Interviewer: The target is a response regulatory domain-containing protein from Pseudomonadota, with this sequence: MGQRNAYARQVVLVVEDDPLLRMMAVDLVEDAGFDAVEACGADEAMEILDSRQDIDVLFTDVDMPGSMNGVGLANWARRANTPLGIVVTSGHHNPSEEVLPERSVFFPKPYDFTKVVDTLRLMTV

The starting minibinder is: SWLDLFKQYQKRKANKLKKAKDTEESRKLKRRNVEKLKRKIKRFKKENKGEKAKKTVKQLKKLLKDIAKALGVKYKDDD

In silico complex, binder last:
Amino acid sequence: MGQRNAYARQVVLVVEDDPLLRMMAVDLVEDAGFDAVEACGADEAMEILDSRQDIDVLFTDVDMPGSMNGVGLANWARRANTPLGIVVTSGHHNPSEEVLPERSVFFPKPYDFTKVVDTLRLMTV
Amino acid sequence: SWLDLFKQYQKRKANKLKKAKDTEESRKLKRRNVEKLKRKIKRFKKENKGEKAKKTVKQLKKLLKDIAKALGVKYKDDD
Repeated sequence: MGQRNAYARQVVLVVEDDPLLRMMAVDLVEDAGFDAVEACGADEAMEILDSRQDIDVLFTDVDMPGSMNGVGLANWARRANTPLGIVVTSGHHNPSEEVLPERSVFFPKPYDFTKVVDTLRLMTV
Repeated sequence: SWLDLFKQYQKRKANKLKKAKDTEESRKLKRRNVEKLKRKIKRFKKENKGEKAKKTVKQLKKLLKDIAKALGVKYKDDD
């Protein structure tokens, strides 16, 4: 009971400082078939990524206060974890492809919830 | 607004559940959907104080009520 096979539910780390947006992002992640872990900023997210080996996707907002923004977090995470899926969202500007890490997916805010769910599902196939 | 987009998404999910064949499994999924939303609102209310948060909670509770009615699910909203 409770055993998981090699295709068990994967884990998405949701990084968002706005609590309503974070609740909404977690709901999307769960609907896509993932478990969600939450962080309210980049420093907390880095601690989680350092302490856990089971995070499969980073879903982060760019526009966050703290030691680094979401682009910085995404680039740090890519260097630390090559297979990690990365989804980035922003409401103020679209980062160029040269700023975002390789194999990341960007959604401008407000993002289409259905497209986000579909993208998360595709990242785990 | 983000809240409006969230409401649209939740209503779309509820509509899919409403249109599914009436089976024991589909009835269980309807109850799960309502209970999941209720728990998220309760957690949001516990973790978020202030006037903007109170307004958001009122709107989320109305959404929950509308979805529960559409799915034929009873729930208690005294939390």

Designer: Every structure and binding outcome here is computed, not measured.

Interviewer: The first variant swaps F to M at position 6 and K to M at position 36. The binder's F6 rests against target M23, M24, D27 and F113, while its K36 forms salt bridges with D27, E30 and D31. What happens to the interaction?

Designer: It loosens in the prediction, so the starting design remains the template, our best so far. M6 keeps only target M23 and M24, and M36 has no stable partner. Either swap could be responsible.

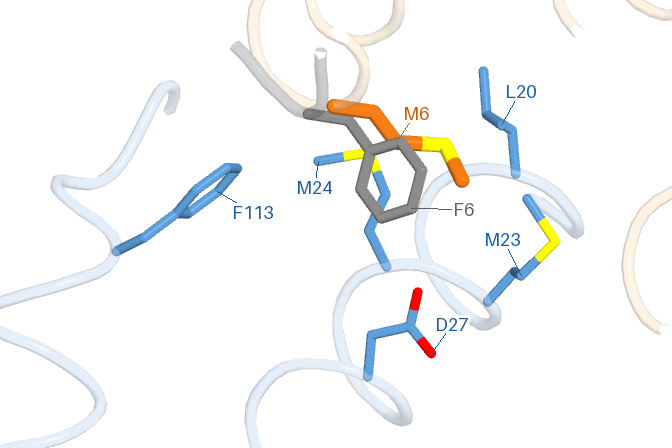
F to M at position 6 near target M23, M24, D27 and F113, with the old side chain gray, the new one orange and target residues blue. Dashes in these pictures mark polar contacts in a single prediction; the discussion ignores those that don't recur across predictions.

Interviewer: The binder's F44, on helix 2, covers target P19, L20 and M23. What would you expect from F to E at position 44?

Designer: Expect weaker binding. E44 only grazes target L20, and a charged carboxylate probably suits this nonpolar patch poorly.

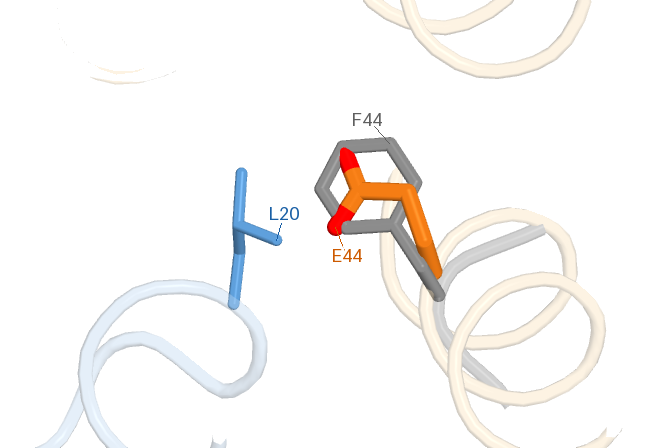
F to E at position 44 beside target L20, with the old binder laid onto the new pose.

Interviewer: On helix 1, the binder's W2 meets target L21, M24, K109, P110, Y111 and F113. W to F at position 2: gain, loss, or wash?

Designer: A predicted wash, so the template stays. F2 reaches only target L21 and K109, which suggests that tryptophan's full bulk is dispensable.

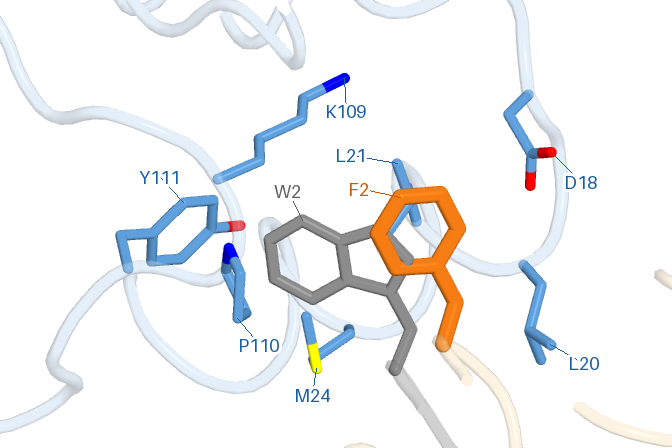
W to F at position 2 among target L21, M24, K109, P110 and Y111.

Interviewer: The binder's Y9 lies against target L28, D31 and F113 and hydrogen-bonds to D31. Does Y to I at position 9 favour binding or disfavour it?

Designer: The model disfavours it. I9 touches target M24 and F113, while the binder's W2 loses the target loop from K109 to Y111. Tyrosine's reach and hydroxyl probably both matter.

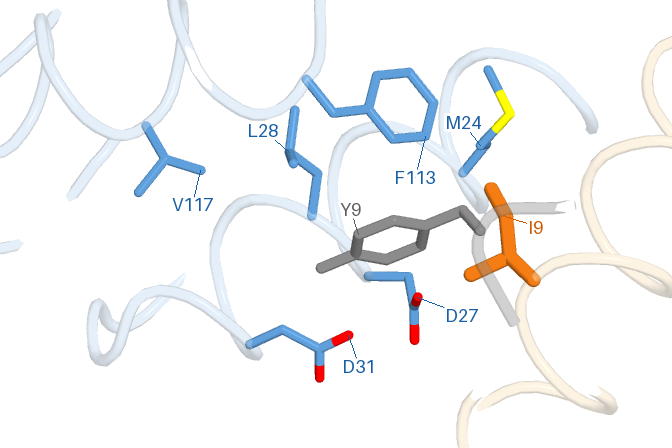
Y to I at position 9 near target M24, L28, D31 and F113.

Interviewer: Back to the binder's W2, which spans that loop and nearby target helices. Does W to M at position 2 outperform the template?

Designer: Yes, it is predicted to bind better and becomes the template. M2 retains every partner except target M24, which the binder's L3 picks up. A flexible hydrophobic chain may fit here more comfortably than either ring.

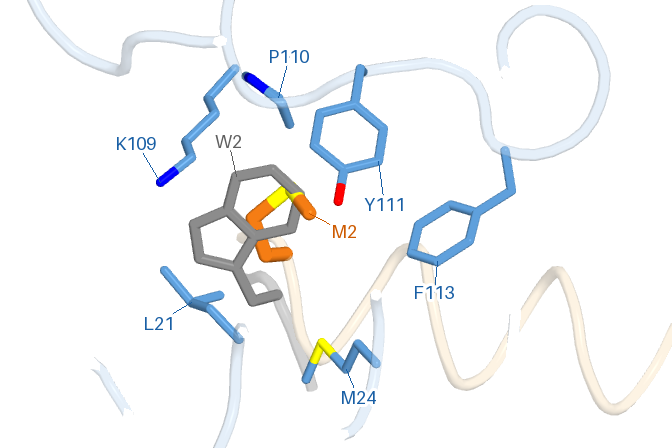
W to M at position 2 among target L21, K109, P110, Y111 and F113.

Interviewer: The binder's loop residue N48 touches target P19. How does N to Q at position 48 affect binding strength?

Designer: Computed strength is essentially unaffected, so N48 stays. Q48 still meets P19, apparently accommodating the extra length, and a new salt bridge from binder E47 to target R22 brings no evident benefit.

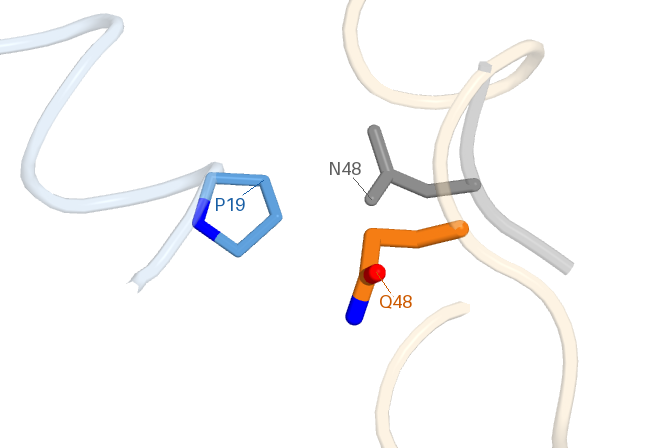
N to Q at position 48 beside target P19.

Interviewer: What does F to A at position 44 do to the interaction, given the ring's place over target P19, L20 and M23?

Designer: It loosens it greatly in the model. A44 merely brushes L20 and M23, and the binder's R43 ends up near the similarly positive target R22. A methyl group likely leaves too much of the patch uncovered.

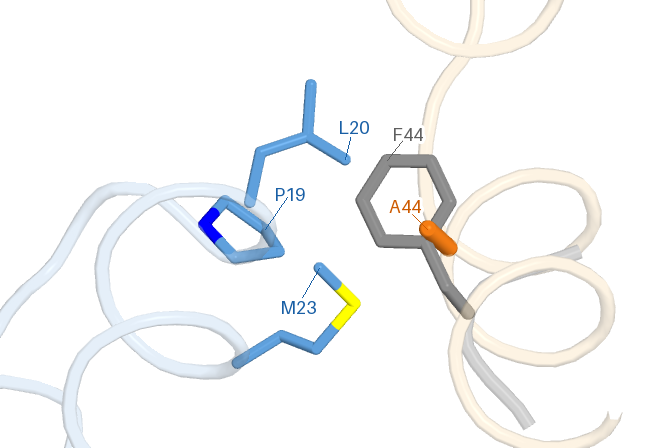
F to A at position 44 facing target P19, L20 and M23.

Interviewer: At that same patch, what would you expect from F to I at position 44?

Designer: Expect much weaker binding. I44 contacts target L20 and M23 but misses P19, and the same two arginines approach each other. Hydrophobicity alone seems insufficient without the broad, flat ring.

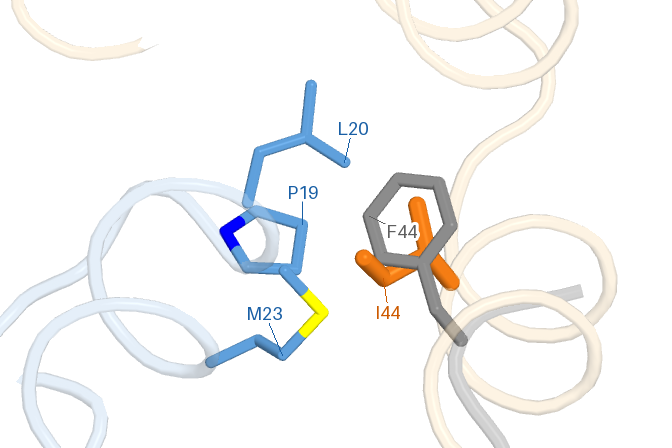
F to I at position 44 facing target P19, L20 and M23.

Interviewer: The binder's K13 forms a salt bridge with target D31. Combine K to R at position 13 with F to R at position 44, over the nonpolar patch: gain, loss, or wash?

Designer: A large predicted loss, with no reliable placement of the binder. Losing F44 is a plausible cause given the earlier variants, but this pair cannot separate the swaps.

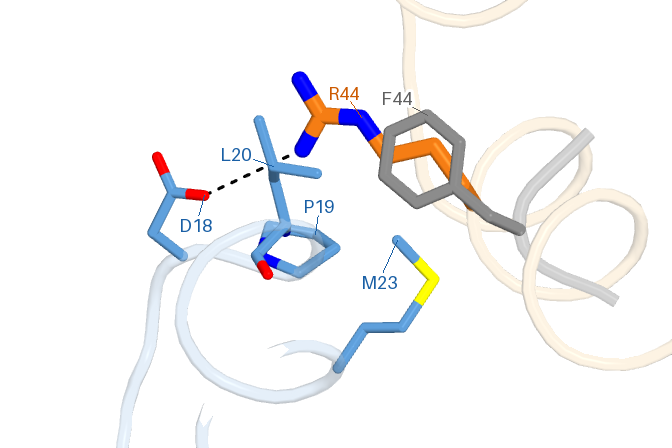
F to R at position 44 near target D18, P19, L20 and M23.

Interviewer: Does K to R at position 13 alone, opposite target D31, favour binding or disfavour it?

Designer: Neither, the prediction suggests, so K13 stays. R13 pairs with target D27 and D31, while binder K36 gives up its bridge to D27. Either positive residue seems acceptable, which points to position 44 in the previous variant.

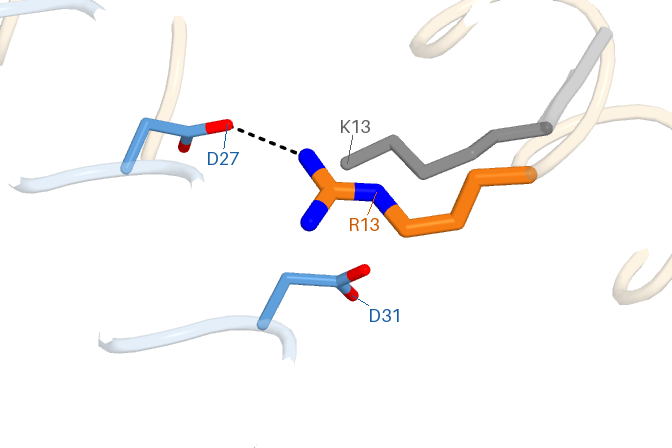
K to R at position 13 opposite target D27 and D31.

Interviewer: The binder's R43 makes a salt bridge with target E38. Does R to N at position 43 beat the template?

Designer: No, predicted binding is on par, and R43 stays. N43 finds no lasting partner, so that bridge probably contributes little.

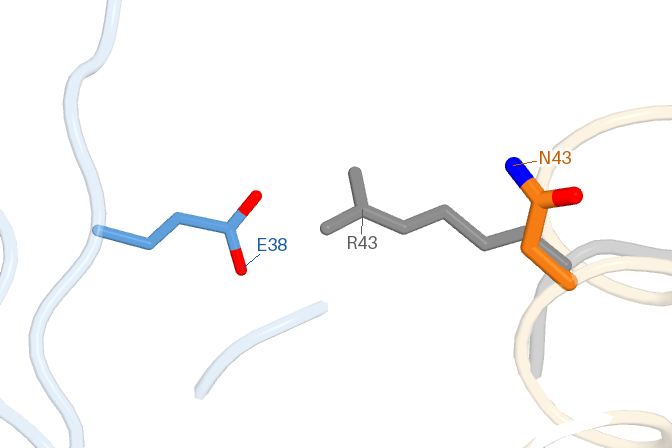
R to N at position 43 near target E38.

Interviewer: Take F to Y at position 6 with K to E at position 36. The ring contacts target M23, M24, D27 and F113, and the lysine pairs with D27, E30 and D31. What is the impact on binding strength?

Designer: Modelled strength is about unchanged, and neither swap is kept. Y6 preserves the packing and hydrogen-bonds to target D27, E36 disengages, and binder K40 gains a bridge to D27. The gains may offset the loss, or K36 may matter less than its contacts suggest.

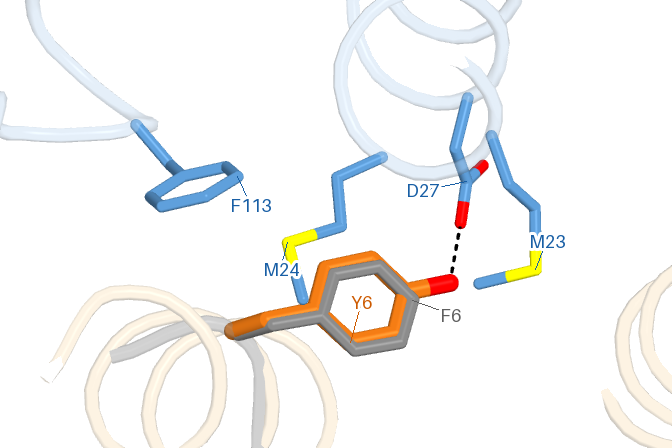
F to Y at position 6 among target M23, M24, D27 and F113.

Interviewer: The binder's L5 leans on target P110 and F113. What does L to I at position 5 do to the interaction?

Designer: It is predicted to loosen it. I5 keeps both partners, and target M24 passes from binder L3 to M2. These contacts don't explain the drop.

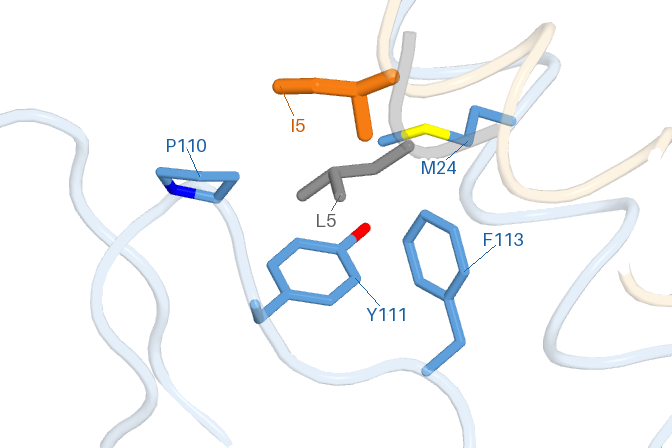
L to I at position 5 near target M24, P110, Y111 and F113.

Interviewer: What would you expect from K to Y at position 13, where the lysine pairs with target D31?

Designer: Expect far weaker binding. No trustworthy bound arrangement emerges, so new contacts are unknown. Since arginine is tolerated, positive charge probably matters beside this acidic surface.

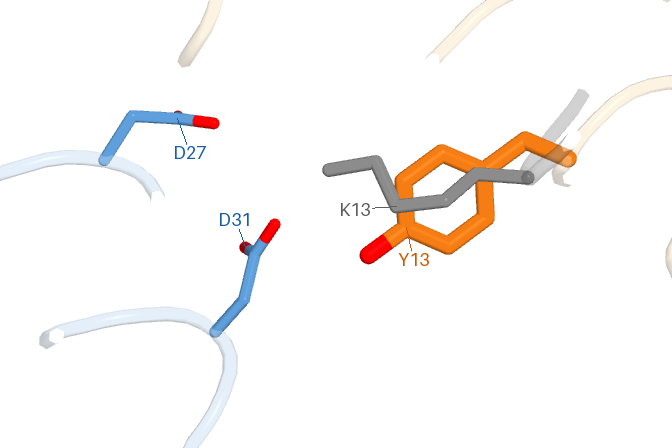
K to Y at position 13 near target D27 and D31, with the variant laid onto the template's pose.

Interviewer: The binder's Q59, on helix 3, has no consistent target contact. Q to S at position 59: gain, loss, or wash?

Designer: A computed wash, and it is not kept. S59 doesn't engage the target either, which is presumably why.

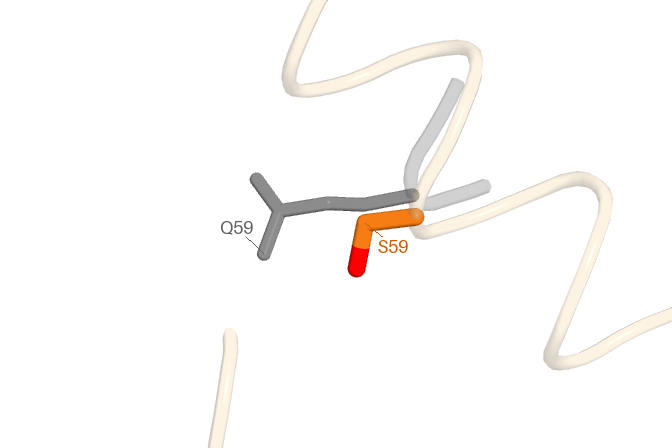
Q to S at position 59, with no target residue close enough to draw.

Interviewer: Now L to G at position 5 with T to I at position 56. The binder's L5 contacts target P110 and F113, and its T56 meets L20. Does the pair favour binding or disfavour it?

Designer: It favours predicted binding, and both swaps enter the template. G5 only skims target F113, and I56 stays on L20. Binder M2 gains target M24, and binder K36 hydrogen-bonds to the backbone of target D27. Isoleucine may suit L20 better, or glycine may let helix 1 settle differently, but neither swap is tested alone.

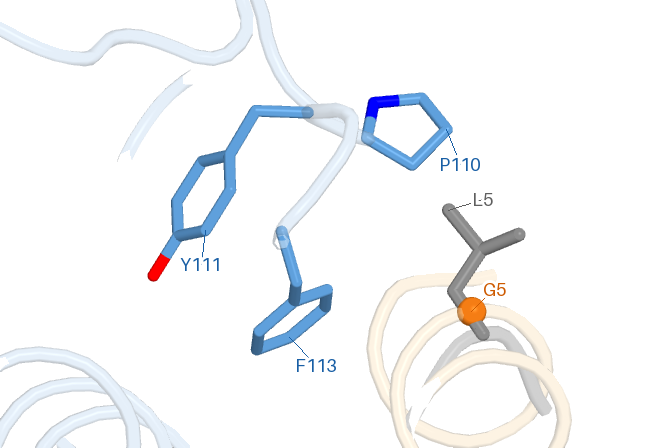
L to G at position 5 near target P110, Y111 and F113.

Interviewer: In the binder's loop, N48 touches target P19 and G50 has no regular partner. Does N to Q at position 48 with G to S at position 50 outperform this template?

Designer: No, modelled performance is level, so neither is adopted. Q48 keeps P19, S50 stays unengaged, and binder K13 adds a bridge to target D27. The loop seems to tolerate modest changes.

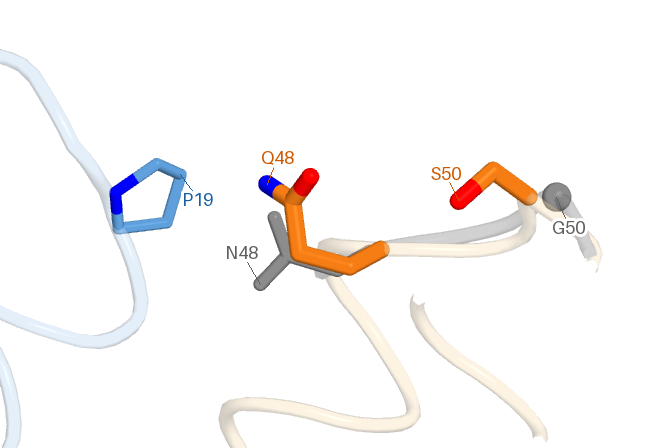
N to Q at position 48 and G to S at position 50, with target P19.

Interviewer: The binder's R12 just grazes target D112 and T114. How does R to A at position 12 affect binding strength?

Designer: Predicted strength is about the same, so R12 stays. A12 loses those glancing contacts, which probably add little.

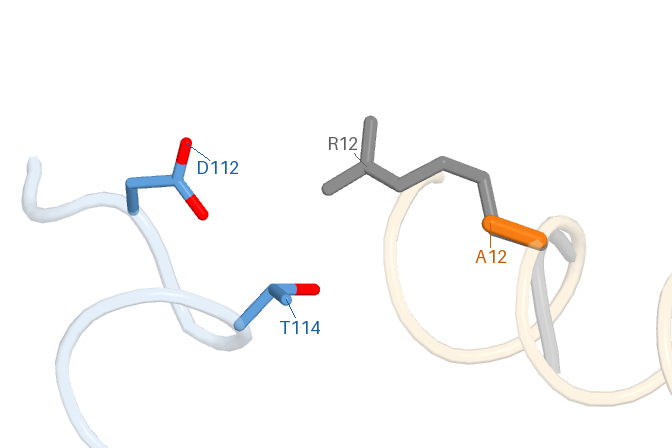
R to A at position 12 near target D112 and T114.

Interviewer: Which design is best overall?

Designer: The one carrying W to M at position 2, L to G at position 5 and T to I at position 56. It is predicted to bind far better than the start, with a confidently modelled interface. Its sequence is: SMLDGFKQYQKRKANKLKKAKDTEESRKLKRRNVEKLKRKIKRFKKENKGEKAKKIVKQLKKLLKDIAKALGVKYKDDD

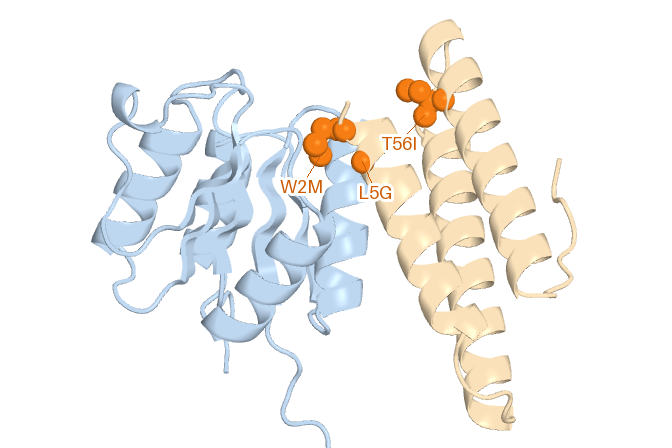
The final complex, with the target pale blue, the binder pale orange and side chains that differ from the start as orange spheres.

Interviewer: What does this target want from a binder?

Designer: The predictions favour hydrophobic coverage with polar partners for the acidic helix. They prefer phenylalanine at binder position 44 over target P19 and L20, methionine at 2 against L21 and the K109 to Y111 loop, and tyrosine at 9 and a positive residue at 13 facing D31. An aromatic ring at 6, glycine at 5 and isoleucine at 56 also look suitable, though that evidence comes only from paired swaps. Binder positions 12, 43, 48, 50 and 59 tolerate the changes tried.

The predictions argue against small, branched or charged replacements at 44, tyrosine at 13, and isoleucine at 5 or 9.